The target was the ferritin-like metal-binding protein YciE from Rhodothermales: MDRTSILNDYVTDMSAVEAHILAAVERQLASDDTARYPEAVSALTDLQSTLTKHVTALEAYNERTDGGGVKEALKEAVAGALGVAAGFYDQLRPTDKVSRMIRDAYTATSLAAISYHMLYTTALALKADDLAALALGNLSDLTDRIGQLSETVCTVVAAELTDEDKTIDPTAGADAVRATQAAWATMEETS

The starting nanobody, numbered sequentially along its chain, was: QVQLVESGGGSVQAGGSLRLSCAASGVTFRIYSMGWFRQAPGKQREFVAAIRWSVGSAYYADSVKGRFTITRDNAKNTMYLQMDSLKPEDTAVYYCNALIQISEYSSKLYWGQGTQVTVSS

In silico complex, binder last:
């Protein structure tokens, strides 16, 4: 198997992973419960747009590099094998809690992000500079969405508790967002 | 620059009706959804209703189902809330929001300044 075939197979696998996540996010956005939480709608809509961008770009890469006539057959066969990696999302218990939908989106997107680390490293090792740049850009997009989801879940949990008629600290959601931001920033403090 | 302007608030006796409007201006791309929230004195802001813009699907809090109706006018980028059978418990500042596409791949959530609704017994 030559270098181009190895990279095209990886790109196909990555496209399948993000397409599975995209389908799940579309179902989350269609849920009646999601409409109640505008921050959840916002984060899931941005994730949907990002995943759509990525699938389009990955398919264009395979087309540009003549990824071969086996792509359609590979998609069907690999969907079963990738179903183990992406099937985490589909095997979770069904939920009507939007905070759990955000948790699930975060987890699935994190799987895609680590898979882009693998693709980036492979592209560098095989001196595929264009694919390495694509993988790094897509990874950067996903890290932005993961950060957004980590903050969104705080806001949604507080809103859900309020909707359940619980007496809560009205600042808890905002306080948790600030704590989350500080926790993510701790690794950046080197001065 | 996107702005949301609420109108139609005011005072009414219990059993009366009011119609709120929220107009979005400066929209370059798509509106994804719009909604209404309310906040009474000493209470947390709560969901009232939302509408998915392209489909027109409407969603309501249990406390307002059957009394309130959310609609939209695509041509005017305007959402409405028809509030019938008003109760003193509906007294609050009503805020609209909108999720609006701001670039090919991103969106932003905007909030209006609020309009007062007062229902006297």
């Amino acid at each position: 198997m030559d270098r181009t075939s190895i990279l095209n197979d990886y790109v196909t696998d990555m496209s399948a992973v993000e397409a599975h996540i995209l389908a799940a996010v579309e179902r989350q956005l269609a849920s009646d419960d999601t409409a109640r939480y505008p921050e959840a709608v916002s984060a899931l809509t941005d994730l949907q747009s990002t995943l759509t961008k990525h699938v389009t770009a990955l398919e264009a890469y395979n087309e540009r590099t003549d990824g071969g006539g086996v792509k359609e057959a590979l998609k069907e066969a690999v969907a079963g094998a990738l179903g183990v990696a992406a099937g985490f999302y589909d095997q979770l218990r069904p939920t009507d809690k939007v905070s759990r939908m955000i948790r699930d989106a975060y987890t699935a997107t994190s799987l895609a992000a680590i898979s882009y680390h693998m693709l980036y490293t492979t592209a560098l090792a095989l001196k595929a500079d264009d694919l390495a740049a694509l993988a790094l850009g897509n990874l950067s997009d996903l890290t932005d969405r993961i950060g957004q989801l980590s903050e969104t879940v705080c806001t949604v949990v507080a809103a859900e508790l309020t909707d359940e008629d619980k007496t809560i600290d009205p600042t808890a959601g905002a306080d948790a967002v600030r704590a989350t931001q500080a926790a993510w920033a701790t690794m950046e403090e080197t001065s | 620059q996107v702005q949301l302007v609420e109108s139609g608030g005011g005072s009414v006796q219990a059993g009366g009706s009011l119609r709120l409007s929220c107009a979005a201006s400066g929209v370059t791309f798509r509106i994804y959804s719009m909604g209404w929230f309310r906040q009474a004195p000493g209470k947390q802001r709560e969901f009232v209703a939302a509408i998915r813009w392209s489909v027109g699907s409407a969603y309501y809090a249990d406390s307002v189902k059957g009394r309130f109706t959310i609609t939209r006018d695509n041509a005017k980028n305007t959402m409405y809330l028809q509030m019938d059978s008003l109760k003193p418990e509906d007294t609050a500042v009503y805020y609209c929001n909108a999720l609006i596409q701001i670039s090919e791949y991103s969106s932003k959530l905007y909030w209006g300044q609020g309009t007062q609704v007062t229902v006297s017994s």

All structures and binding effects described here were predicted computationally, and none was measured.

## Mutant 1: Y59D/L99Y

Binder Y59 in CDR2 lay against target D32 and A35, and L99 in CDR3 against target V41, S42 and T45. Y59D/L99Y was a far poorer predicted binder than the start, which remained the running best. The mutant could not be placed reliably. Repulsion from D32 or crowding by the new tyrosine may have been responsible.

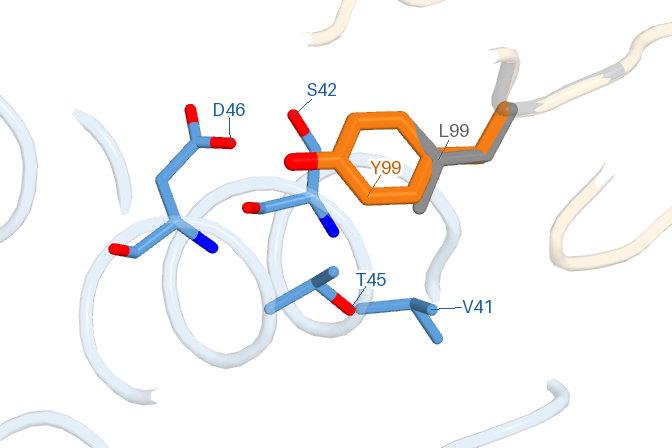
L99Y is overlaid on the earlier pose near target V41, S42 and T45, with the old side chain gray, the new one orange and target residues blue. Dashes in these pictures mark polar contacts in a single prediction; the text goes by what most predictions agree on, which may be fewer bonds.

## Mutant 2: A50V/S106R

Binder A50 in CDR2 only grazed target A35, as S106 in CDR3 did target D46. With A50V/S106R the modelled interface improved greatly, and this became the running best. V50 packed against A35, while R106 formed a salt bridge with D46 and lay against target R145 despite their like charges. Binder R52 also gained a salt bridge to target D32. Both packing and charge pairing plausibly helped.

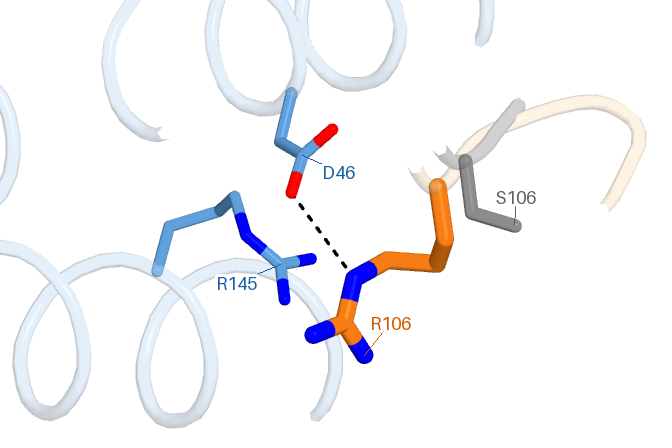
S106R is shown with target D46 and R145.

## Mutant 3: Y32R

Y32R replaced a CDR1 tyrosine that rested on target T45. It underperformed badly in silico and was dropped. No dependable pose emerged to explain the loss, though a flexible, charged side chain may substitute poorly for the ring.

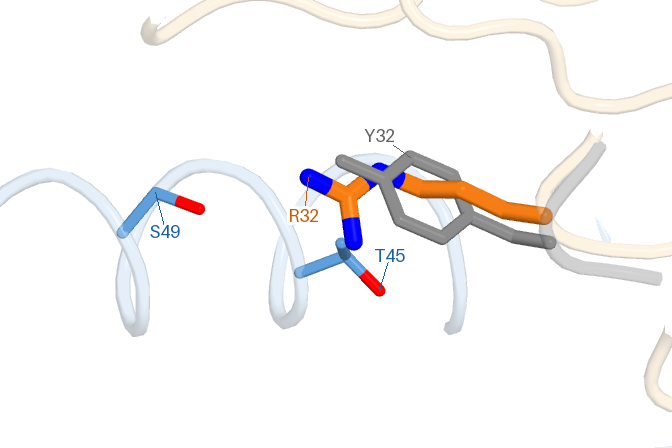
Y32R is shown with target T45 and S49.

## Mutant 4: S33Q/Y59H

Binder S33 in CDR1 had no persistent contact, while Y59 touched target D32 and R36. S33Q/Y59H was expected to enhance affinity and became the running best. Q33 hydrogen-bonded to the backbone of target A35 and packed against target V41; H59 kept only the D32 contact. Glutamine's longer reach may explain the gain, but neither mutation was tested alone.

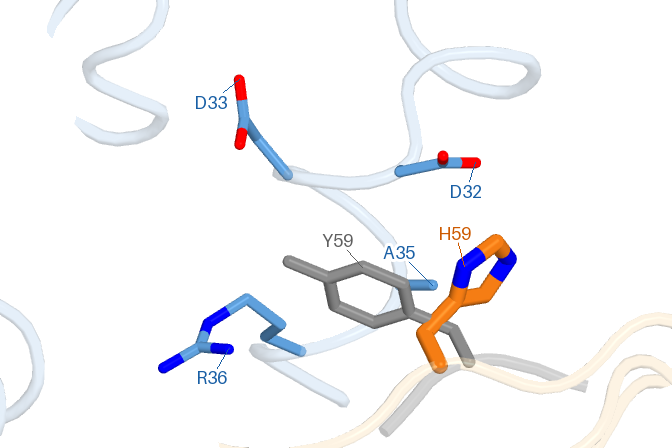
Y59H is shown with target D32, A35 and R36.

## Mutant 5: Q33L/S107N

Binder Q33 contacted target A35 and V41, and S107 in CDR3 hydrogen-bonded to target D46 through both backbone and side chain. By the model, Q33L/S107N was much less likely to bind, and it was discarded. L33 found no lasting partner, and the N107 backbone bonded to target S49 instead. Losing the bonds to A35 and D46 probably unsettled the interface.

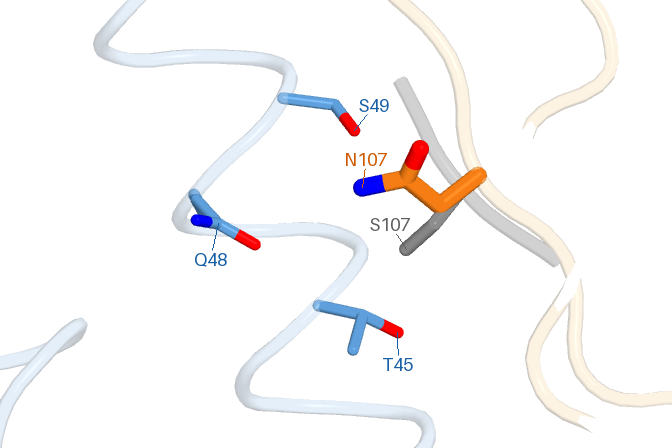
S107N is shown near target T45, Q48 and S49, with the old binder overlaid on the new pose.

## Mutant 6: R52M

Binder R52 in CDR2 hydrogen-bonded to the target backbone at L29, A30 and S31. The modelled interface deteriorated sharply with R52M, so arginine stayed. Methionine merely touched target A35, and binder Q33 lost its bond to that residue. The new packing apparently could not make up for the missing hydrogen bonds.

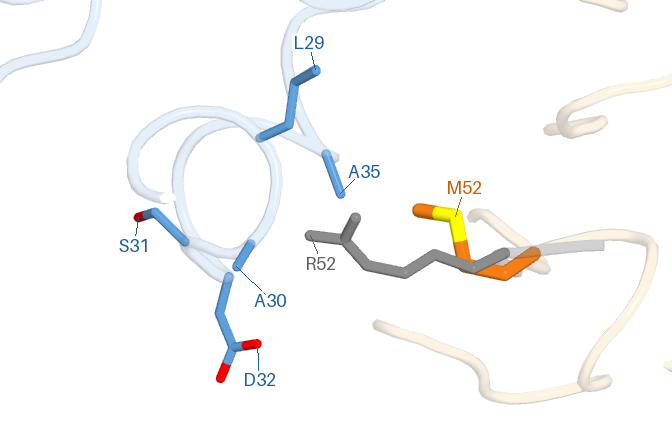
R52M is shown with target L29, A30, S31, D32 and A35.

## Mutant 7: Y32D

Y32D changed the binder tyrosine lying against target T45. It was a poorer predicted binder and was not kept. Aspartate scarcely reached T45, and binder Q33 lost its bond to target A35. The ring may both cover T45 and steady its CDR1 neighbour.

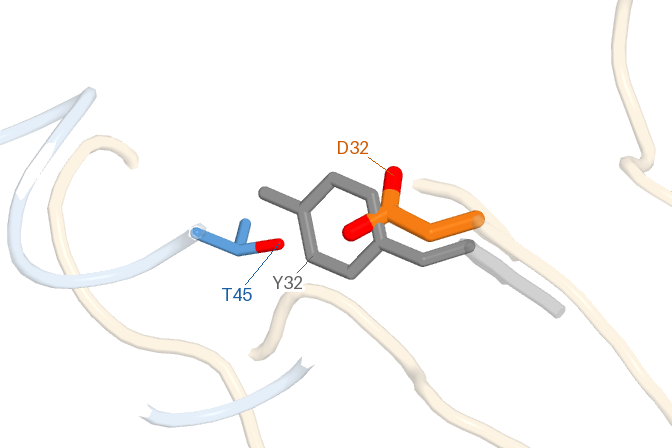
Y32D is shown with target T45.

## Mutant 8: Y105R/S107Q

In CDR3, Y105 lay against target S49 and K53, and S107 bonded to target D46. Y105R/S107Q was expected to reduce affinity greatly and was set aside. R105 touched only K53, while Q107 rested on target T45 without bonding to D46. That lost anchor, or placing arginine beside lysine, could account for the result.

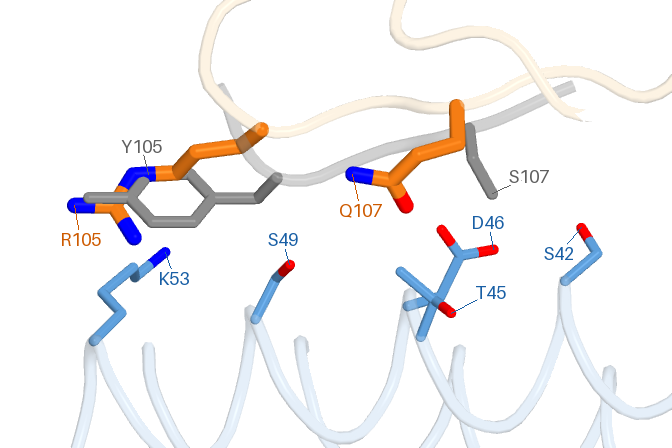
Y105R/S107Q is shown with target T45, D46, S49 and K53.

## Mutant 9: Y105E/L109K

Binder Y105 touched target S49 and K53, and L109 in CDR3 covered target P38, E39 and S42. In silico, Y105E/L109K fell far short of the running best, which stood. Its placement was uncertain. The new charges looked complementary to K53 and E39, but may not have repaid the loss of nonpolar packing.

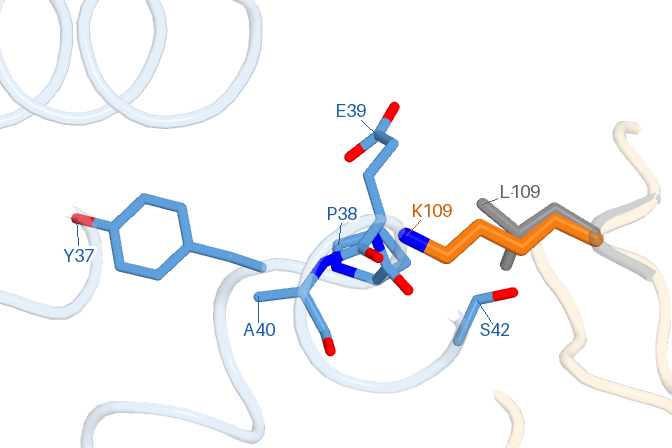
L109K is overlaid on the earlier pose near target P38, E39 and S42.

## Mutant 10: Q33H/S107A

Binder Q33 and S107 supplied hydrogen bonds to target A35 and D46, respectively. The model rated Q33H/S107A far less likely to bind, and neither mutation was retained. No trustworthy complex was obtained. Alanine lacks serine's hydroxyl and histidine may not mimic glutamine's geometry, so either could have contributed.

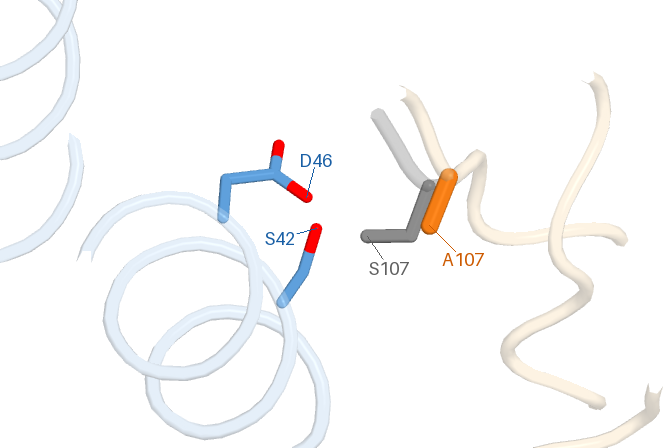
S107A is overlaid on the earlier pose near target S42 and D46.

## Mutant 11: S107P

S107P altered only the binder serine bonded to target D46. The modelled interface deteriorated severely, and serine was kept. Proline touched target T45 and D46 without hydrogen bonding, and binder Y105 lost contact with target S49. The likely cause was that proline has neither a backbone NH nor a hydroxyl to offer D46.

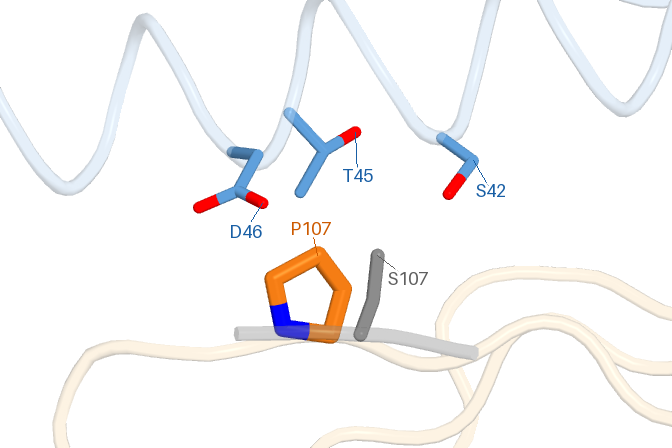
S107P is shown with target S42, T45 and D46.

## Mutant 12: N97T/L99Q

In CDR3, N97 sat against target P38, and L99 against target V41 and S42. N97T/L99Q gave a much poorer predicted binder and was dropped. Its contacts could not be assigned reliably, although a polar amide at 99 might be ill suited to the nonpolar surface of V41.

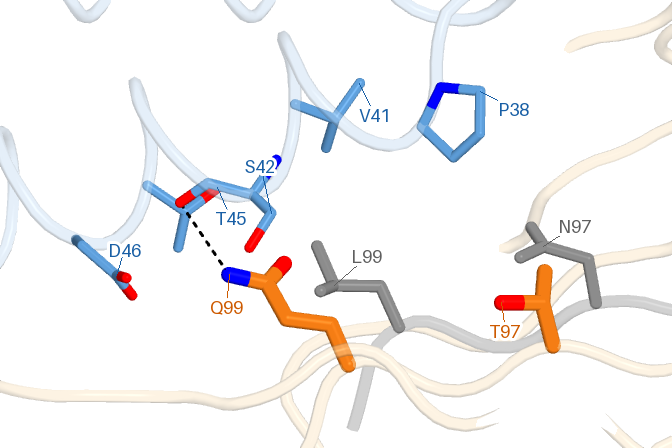
N97T/L99Q is shown with target P38, V41 and S42.

## Mutant 13: R106N/L109R

Binder R106 formed a salt bridge with target D46, and L109 touched target P38, E39 and S42. A large reduction in affinity was expected for R106N/L109R, leaving the running best unchanged. The model settled on no clear pose. Removing the salt bridge or putting a charge against P38 were both plausible causes.

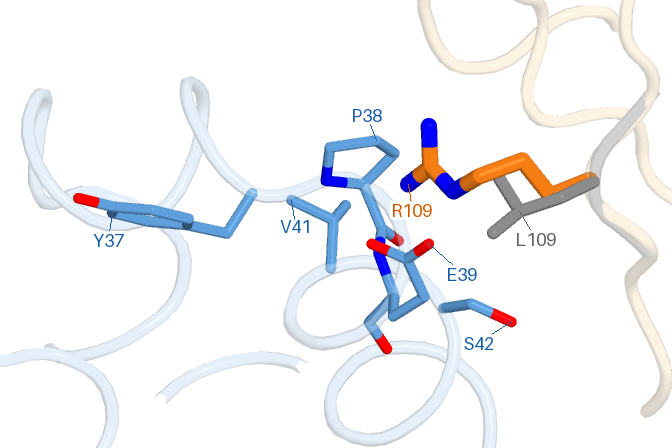
L109R is overlaid on the earlier pose near target P38, E39 and S42.

## Mutant 14: L99V

L99V shortened the binder side chain that met target V41 and S42. It outperformed the running best in silico and replaced it. Valine kept those contacts and added target P38, while binder S107 gained a hydrogen bond to the S42 backbone. The compact hydrophobic residue probably let CDR3 fit the helix more snugly.

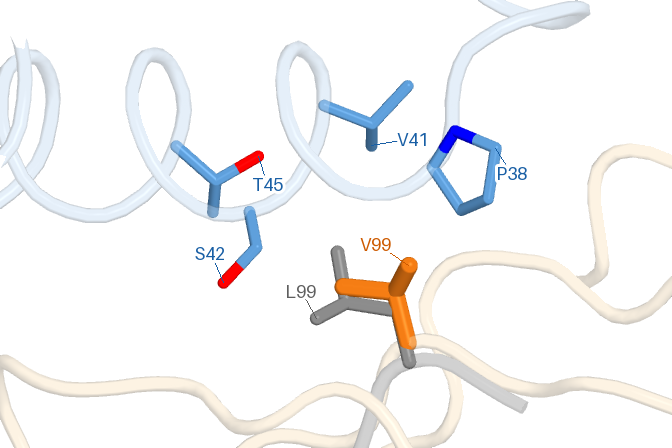
L99V is shown with target P38, V41, S42 and T45.

## Mutant 15: Y105N

Y105N removed the binder ring spanning target S49 and K53. Predicted affinity was about the same, and the running best kept its tyrosine. Asparagine touched only S49, suggesting that the K53 contact contributed little.

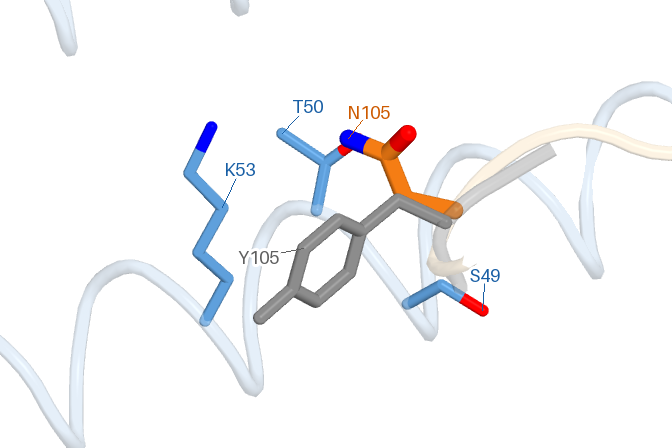
Y105N is shown with target S49, T50 and K53.

## Mutant 16: R52W/S107T

Binder R52 bonded to the target backbone from L29 to S31 and paired with target D32; S107 bonded to target S42 and D46. R52W/S107T roughly matched the running best in silico and was not adopted. W52 packed against target A35 and V41, while T107 preserved serine's hydrogen bonds and also touched target T45. The added packing may have offset the loss of arginine's polar contacts.

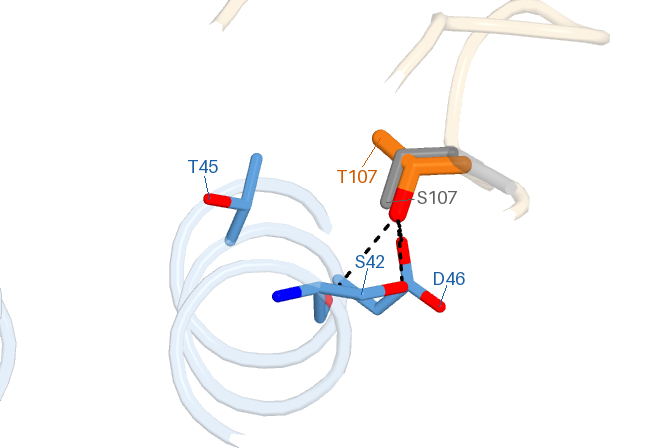
S107T is shown with target S42, T45 and D46.

## Mutant 17: S107Q

S107Q, now alone, replaced the binder serine bonded to target S42 and D46. By the model it was about as likely to bind, so serine stayed. Q107 retained its backbone bond to D46, hydrogen-bonded to target S49 and touched target T45, which probably compensated for the missing hydroxyl. This cast suspicion on Y105R in mutant 8, although that mutant also differed at binder position 99.

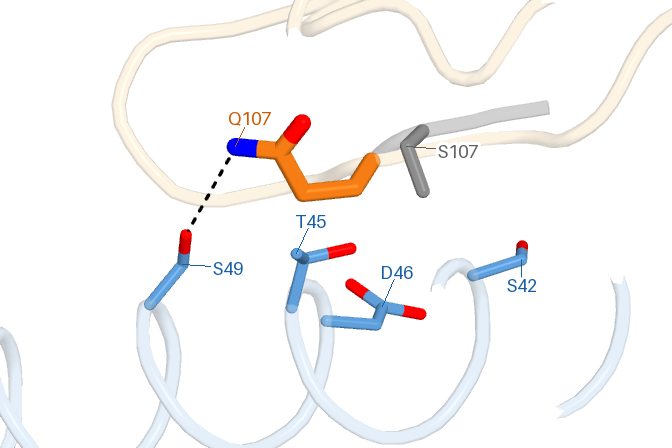
S107Q is shown with target S42, T45, D46 and S49.

## Final design

The overall best was mutant 14, carrying S33Q/A50V/Y59H/L99V/S106R. It was a far better predicted binder than the start, with a confidently modelled interface.

Its sequence was: QVQLVESGGGSVQAGGSLRLSCAASGVTFRIYQMGWFRQAPGKQREFVAVIRWSVGSAHYADSVKGRFTITRDNAKNTMYLQMDSLKPEDTAVYYCNAVIQISEYRSKLYWGQGTQVTVSS

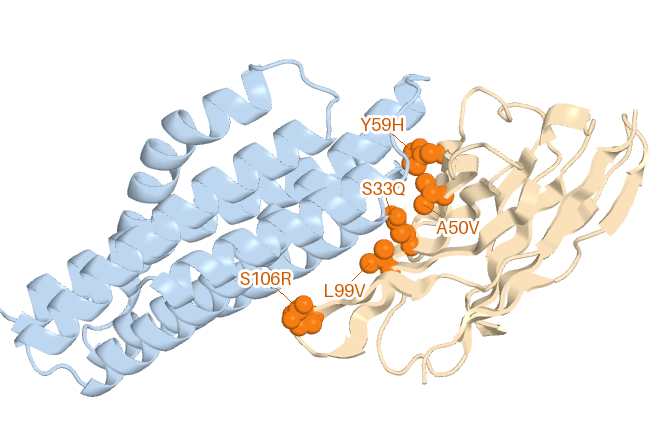
The final complex is shown with the target pale blue, the binder pale orange and the side chains that differ from the start as orange spheres.

## What the target wants

The predictions favored nonpolar packing on the helical target surface around A35, P38, V41 and T45. This came from binder V50, V99 and L109 and the ring of Y32, with framework F37 and F47 against target P38 and R36. Valine at 99 was the only gain isolated by a single mutation.

Around this patch, they favored polar partners: binder Q33 for the target A35 backbone, H59 for target D32, framework Q44 for target T162, and R106 for target D46. At binder 107, serine, threonine and glutamine were all tolerated when the backbone bond to D46 survived. Binder 52 suited arginine, which engaged target L29 to D32; tryptophan was tolerated alongside S107T, but methionine fared poorly. Binder 105 did not need its ring.

The predictions argued against charged residues at binder 32 and proline at 107. They also disfavored bulky or polar residues at 99, positive charge at 109, and leucine or histidine at 33, though those were seen only in double mutants.